# A nanobody interface with the sulfur carrier protein ThiS

The starting design is a nanobody (VHH) that lies across strands and adjoining loops of ThiS, a sulfur carrier protein from the Bacteroidota/Chlorobiota group. All structures and binding outcomes here are computational predictions, and none has been measured.

Target sequence: MKVRVNSEKYELNDGDRVIALLKRLDLEGKKGFAVAVNAEVVPRSRWSDFLLHEEDEIIIISAAQGG

Starting nanobody: QVKLQESGGGLVQPGGSLRLSCASSVPLSNIYVWGWYRQAPGKQRELVAGIFFNGITRYADSVKGRFTISRDDAKNTVFLQMNSLTTEDTAVYYCNAQAVDADYVENYWGQGTQVTVSS

Folding the sequences together gives this model.
């Protein structure tokens, strides 16, 4: 399946979850960022069980101090 | 208590326009994304548009080119400009804000505003 991460296309396996993408991007275990799928923020506790689907739009950006 | 309040809904003819507003009763911090969702009778709630704190926007395919999400930070308000409306846009529209605090996400929801597109 194909997804977009910060506007770039990535090929994933069907049934992959957020954590699989983060491993691909070498972000597993790193801190200071948040993940949103189709404008829904996915908390870290759900990364291992949040399914990704074809054409999902993922935004990964710093969760550093906004206010 | 954080309270989100939508306004601007109503009855409009096909091809018409509406502008929805959503205001927060208090300043919100750590909001990662503001969103508009909608739910038609008998259907699941769906994302309409989102705007991230860094200005990135996302739209459902069914509204691209017709709807525009925007923010006014000074007034703690988010807007949805809806143009070229069709009967298929009839739904209750909900404002959403998603705050990130460490590893937790808090969701704030409005009560909803009805949009009816009918000739």

Numbering runs sequentially along each chain and follows no antibody scheme. In CDR1, Y32 rests on target A34, I61, S62 and A63. In CDR2, F52 and F53 cover the target's hydrophobic A36, A39, I59 and I61, while R58 pairs with target E57. Framework L47 also meets target A39. In CDR3, Q98, V100 and V105 surround target V41, and D103 forms a salt bridge with target R44.

Each candidate is made from, and compared with, the best design so far, called the template.

## CDR1 and the target's E57 edge

Y32→R replaces a tyrosine that hydrogen-bonds to the backbone of target I61, S62 and A63. The candidate ranks lower and cannot be placed reliably on ThiS. A long, charged side chain may suit this largely nonpolar patch poorly.

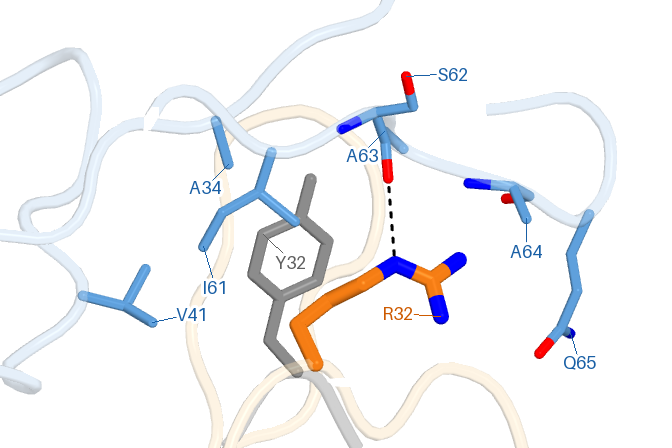
Y32→R near target A34, I61 and S62, with the old side chain gray, the new one orange and target residues blue. In every panel, a dashed line is a polar contact in that particular model; a bond that most other predictions lack is treated as absent in the text.

R58→H/Y104→D changes the arginine paired with target E57 and a CDR3 tyrosine with no stable target contact. This candidate ranks much higher and becomes the template. H58 hydrogen-bonds to E57 and also lies against target N38 and A39, while binder V100 gains contact with target A34. D104 makes no lasting contact. The compact, polar ring is a plausible cause, although the mutations are not separated here.

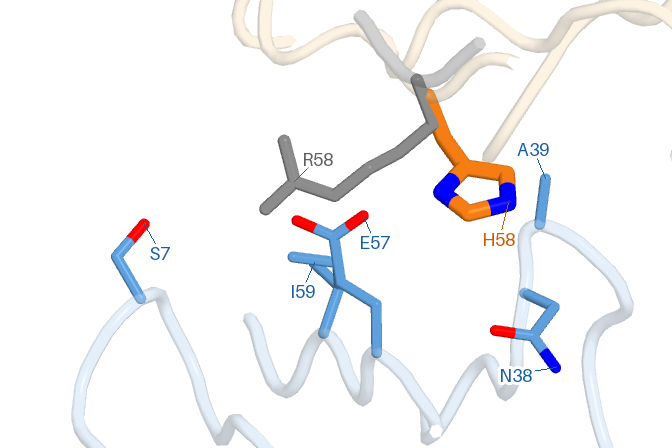
R58→H beside target N38, A39 and E57.

H58→R/A102→L removes that histidine from target N38, A39 and E57 and enlarges a CDR3 alanine that has no regular partner. The pair ranks much lower. Arginine reaches N38 and A39 but not E57, and L102 finds no stable contact. Losing E57 probably matters, though the leucine may contribute.

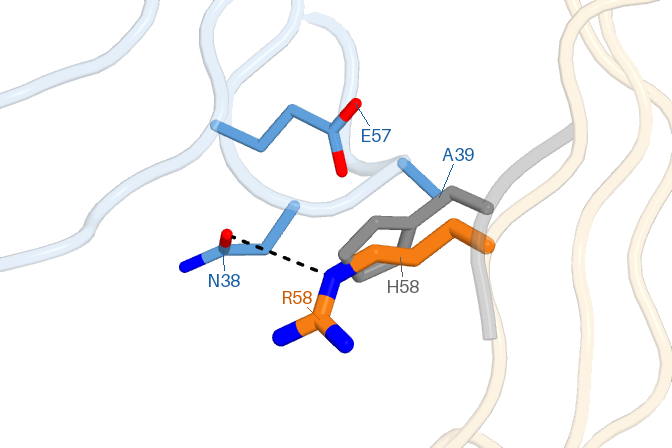
H58→R with target N38, A39 and E57.

## The hydrophobic center and its flanks

F52→L alters the ring covering target A36, A39 and I59, and the result ranks lower. Leucine keeps only I59. Binder V33 picks up A39 as L47 loses it, and Y32 loses its hydrogen bond to target I61. Leucine seems too small to span the patch.

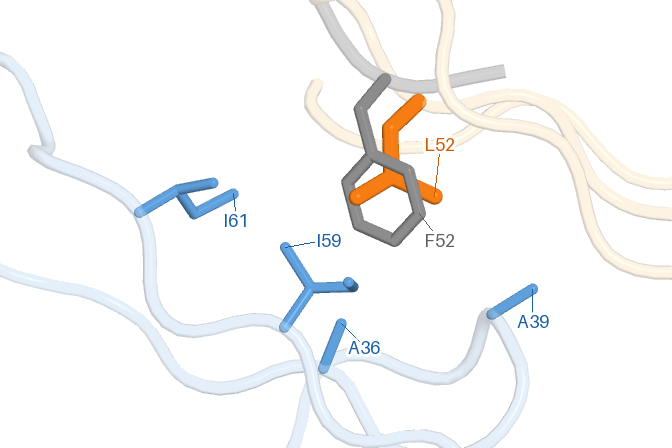
F52→L over target A36, A39, I59 and I61.

Next door, F53→D exchanges a ring resting on target I61 and Q65 for a carboxylate. It ranks far lower, with no dependable binding arrangement. The likely cost is lost hydrophobic cover, together with a charge placed beside isoleucine.

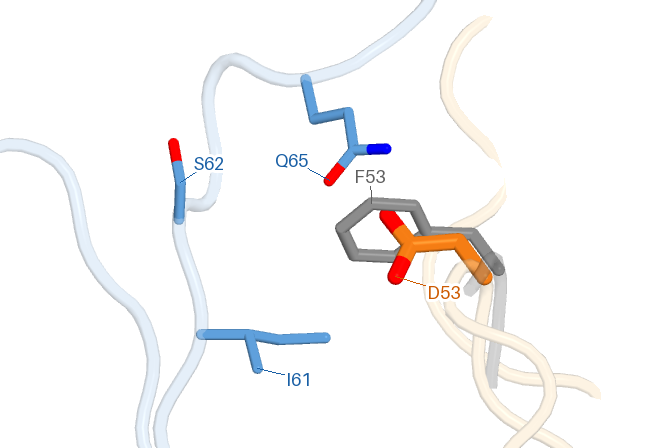
F53→D overlaid on the template's pose, near target I61, S62 and Q65.

H58→Q puts a flexible amide where histidine meets target N38, A39 and E57. The candidate ranks lower. Glutamine hydrogen-bonds to the A39 backbone, which apparently does not make up for the ring's packing and its bond to E57. Binder Y32, F52 and F53 lose contacts too.

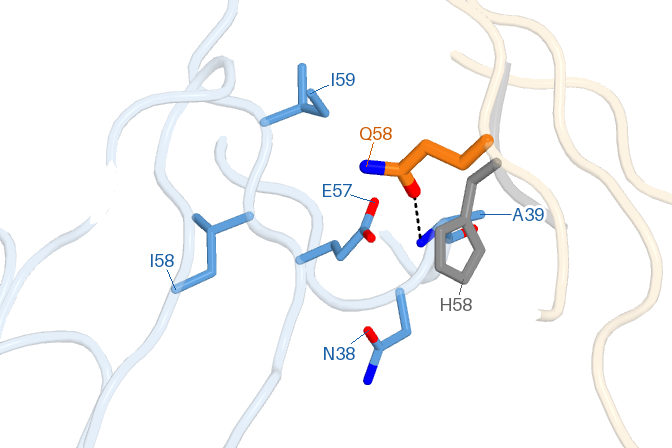
H58→Q among target N38, A39, E57 and I59.

In CDR3, V105→M lengthens the side chain seated on target V41 and P43. This ranks much lower, and its placement on ThiS is uncertain. Methionine is still hydrophobic, so valine's short, branched shape may be what suits the site.

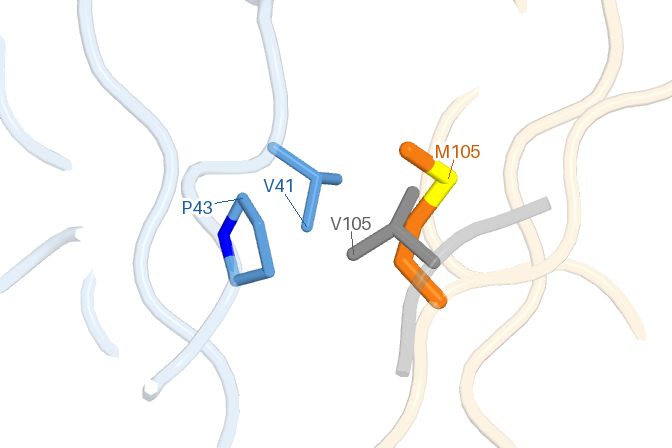
V105→M beside target V41 and P43.

Y32→T shortens a tyrosine that now contacts target A34, V41 and I61 and hydrogen-bonds to the backbone of A34 and I61. The ranking is essentially unchanged, and the template keeps tyrosine. Threonine only grazes V41 and I61, but binder D103 gains a backbone hydrogen bond with target R44, which may offset the loss.

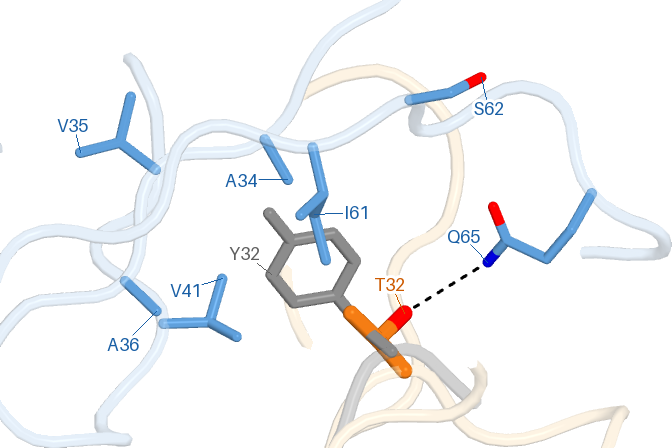
Y32→T near target A34, V41 and I61.

H58→N substitutes a short amide for the ring against target N38, A39 and E57. It ranks lower. Asparagine merely brushes these residues and target I59, while binder F53 and V100 each lose some packing. Polarity alone appears insufficient here.

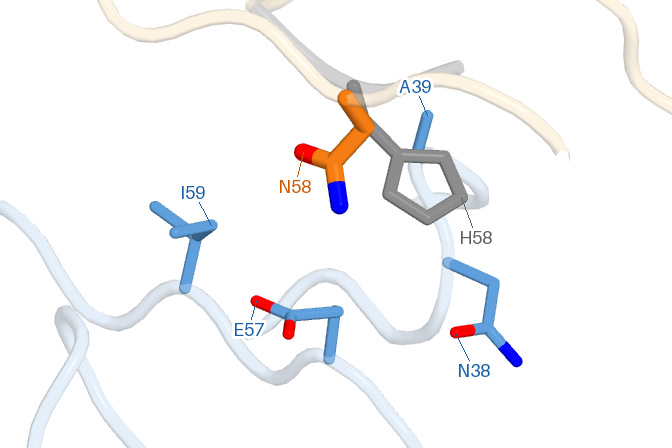
H58→N with target N38, A39, E57 and I59.

## CDR2 along the target's last strand

F53→Y adds a hydroxyl to the ring on target I61 and Q65. The candidate ranks higher and is carried forward as the template. Y53 keeps I61, trades Q65 for target A64, and hydrogen-bonds to the target backbone at S62 and A64. The gain probably comes from engaging exposed backbone while preserving hydrophobic cover.

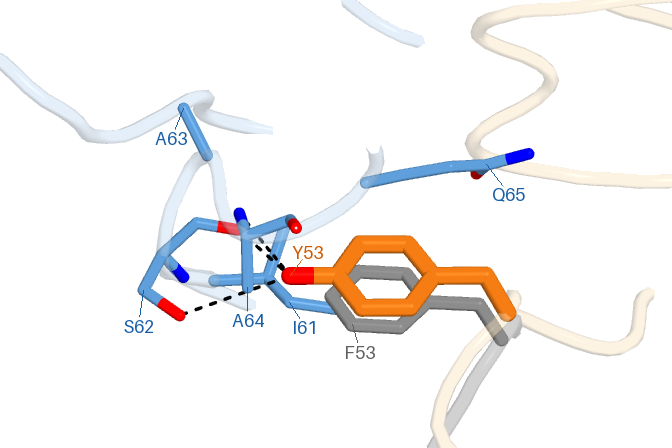
F53→Y along target I61, S62, A64 and Q65.

H58→S trims the side chain lying against target N38, A39 and E57. The result ranks much lower. Serine still hydrogen-bonds to E57 but loses the packing, suggesting that this bond alone cannot account for histidine's value.

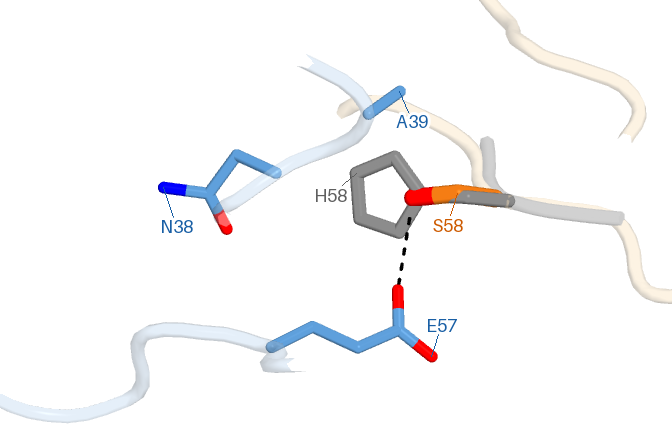
H58→S facing target N38, A39 and E57.

H58→L instead offers nonpolar bulk to the same target residues. It too ranks much lower, and no trustworthy arrangement emerges. Leucine's side chain cannot hydrogen-bond to target E57, so the site seems to need both bulk and polarity.

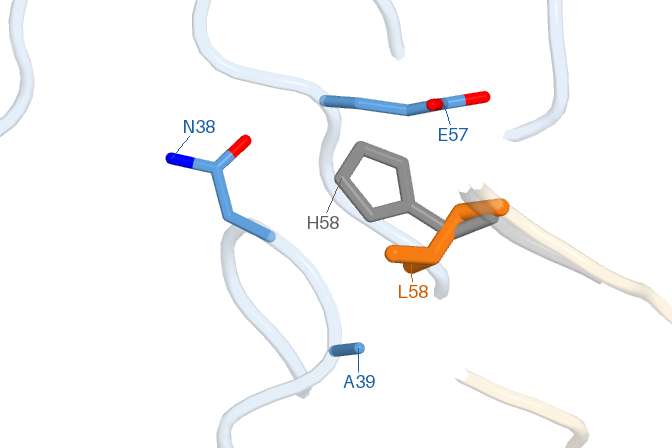
H58→L superimposed on the template's pose, beside target N38, A39 and E57.

F52→P replaces a ring that in this template spans target A36, A39, I59 and I61. The candidate ranks far below the template. Proline retains only I59, and binder Y53 loses its bond to target S62, although binder V33 and I56 gain contacts with target V41 and N6, respectively. Proline probably leaves the patch uncovered and may also distort CDR2.

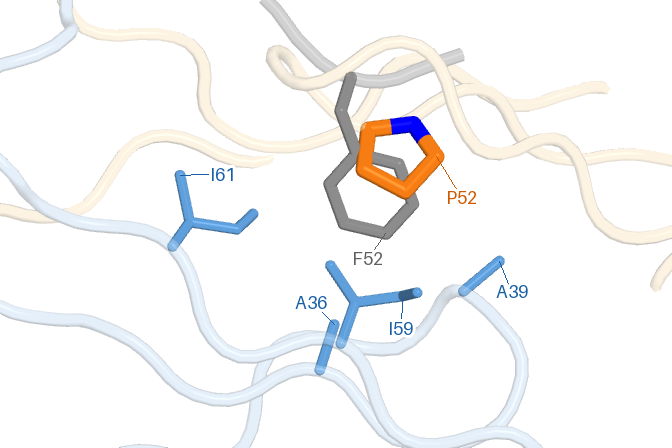
F52→P over target A36, A39, I59 and I61.

## CDR3 and the tip of CDR2

A102→P changes a CDR3 residue with no persistent target contact. It ranks higher, and proline joins the template. P102 has no such contact either, so the contacts do not explain the gain. Proline's restricted backbone might stabilize a useful loop shape.

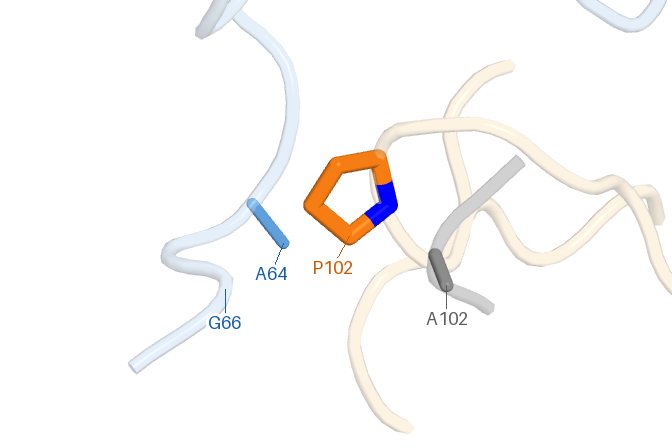
A102→P, with target A64 and G66 drawn.

N54→Y enlarges a CDR2 residue that only skims target I61. This candidate ranks much lower. Tyrosine makes just glancing contact with target I59 and I61, while binder Y32 loses its bond to I61 and binder I56 leaves I59. The ring appears to disturb its neighbors while adding little.

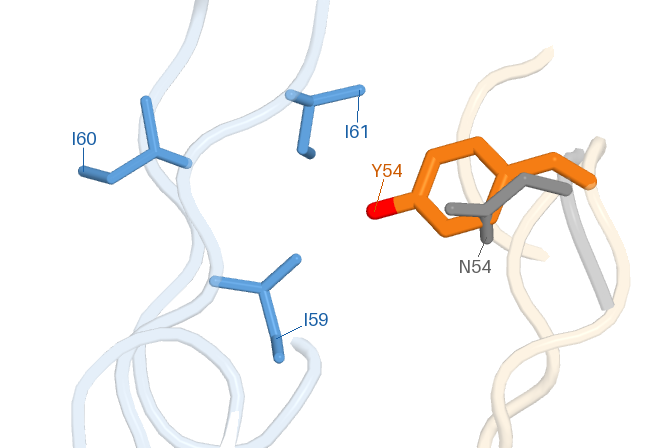
N54→Y near target I59, I60 and I61.

V105→Y puts a ring in place of the valine on target V41 and P43, and it ranks lower. Tyrosine keeps those partners, but binder D103 loses its salt bridge, packing and backbone hydrogen bond with target R44. The extra bulk probably displaces this stretch of CDR3.

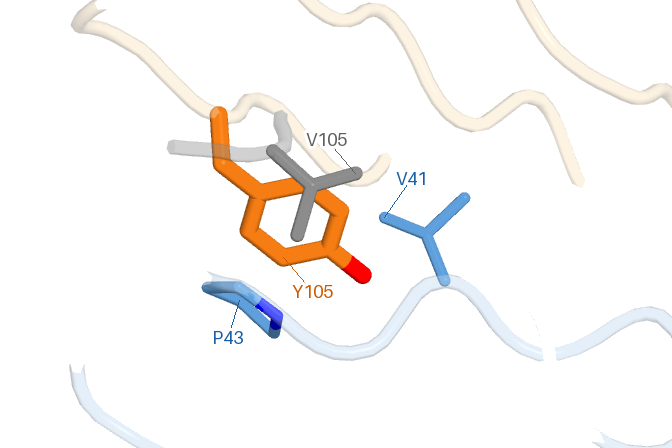
V105→Y against target V41 and P43.

V100→Y makes the same exchange at the valine touching target A34, V41 and A63. Again the candidate ranks lower. Y100 keeps A34 and V41 but loses A63, and binder Y32 and D103 lose their hydrogen bonds to the target backbone. Crowding is a likely reason.

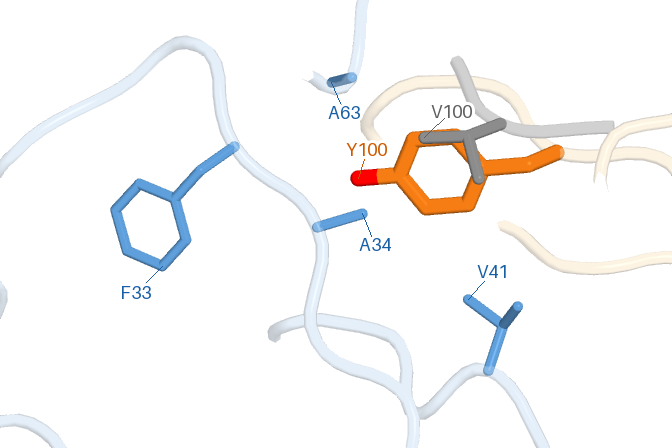
V100→Y among target F33, A34, V41 and A63.

## The rings around target I61

F52→L returns, now on the template containing Y53 and P102, where phenylalanine covers target A36, A39, I59 and I61. It ranks much lower. Leucine holds the isoleucines but misses the alanines, and binder Y32 shifts its hydrogen bonding from target A34 and I61 to S62. As before, the ring's breadth seems important.

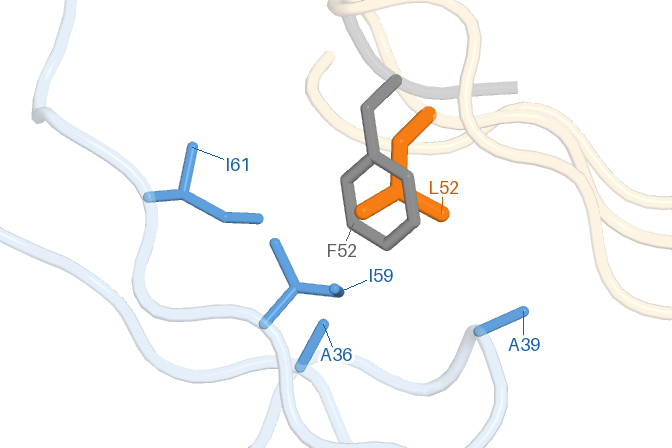
F52→L in the later template, with target A36, A39, I59 and I61.

Y32→F removes the hydroxyl from the tyrosine bonded to the backbone of target A34 and I61. The candidate ranks about level with the template and is not adopted. Phenylalanine still rests on target A34, V41 and I61, so the lost hydrogen bonds appear to bring little net benefit.

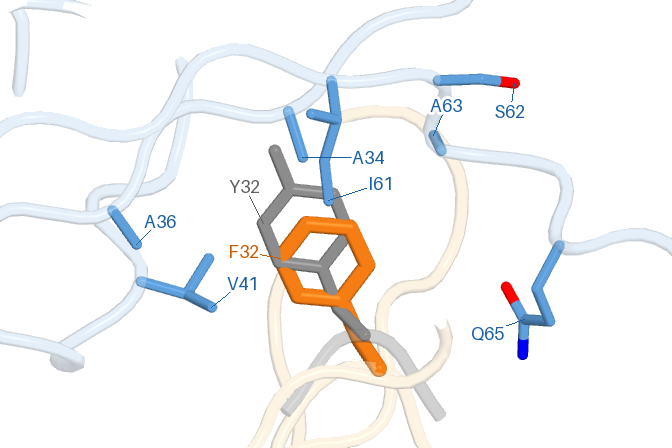
Y32→F beside target A34, V41 and I61.

## The whole interface

The best design carries F53→Y/R58→H/A102→P/Y104→D. It ranks much higher than the start, and its interface is predicted with confidence.

Final nanobody: QVKLQESGGGLVQPGGSLRLSCASSVPLSNIYVWGWYRQAPGKQRELVAGIFYNGITHYADSVKGRFTISRDDAKNTVFLQMNSLTTEDTAVYYCNAQAVDPDDVENYWGQGTQVTVSS

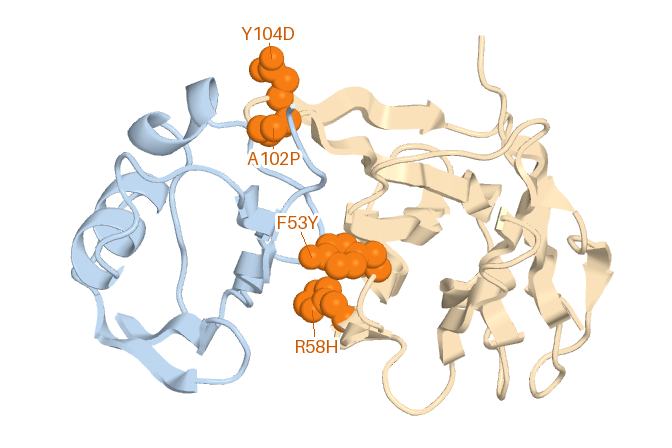
The final complex, with ThiS pale blue, the nanobody pale orange and side chains that differ from the start as orange spheres.

The predictions favor aromatic cover of the target's hydrophobic strands: binder F52 across target A36, A39, I59 and I61, and binder Y53 on I61 with a hydrogen bond to the S62 backbone. At binder position 58 they favor histidine, which combines packing against target N38 and A39 with a bond to E57.

In CDR3, compact valines at 100 and 105 suit the surface around target V41, and proline is preferred over alanine at 102. Binder Q98 bonds to the target backbone at A39 and V41, and binder D103 pairs with target R44, though neither is tested by mutation. The separate effect of binder D104 is unknown. Position 32 is more permissive, accepting tyrosine, phenylalanine or threonine.

For predicted binding, the binder changes to avoid are arginine at 32, aspartate at 53, loss of the aromatic ring at 52 or the histidine at 58, and added bulk at 54, 100 or 105.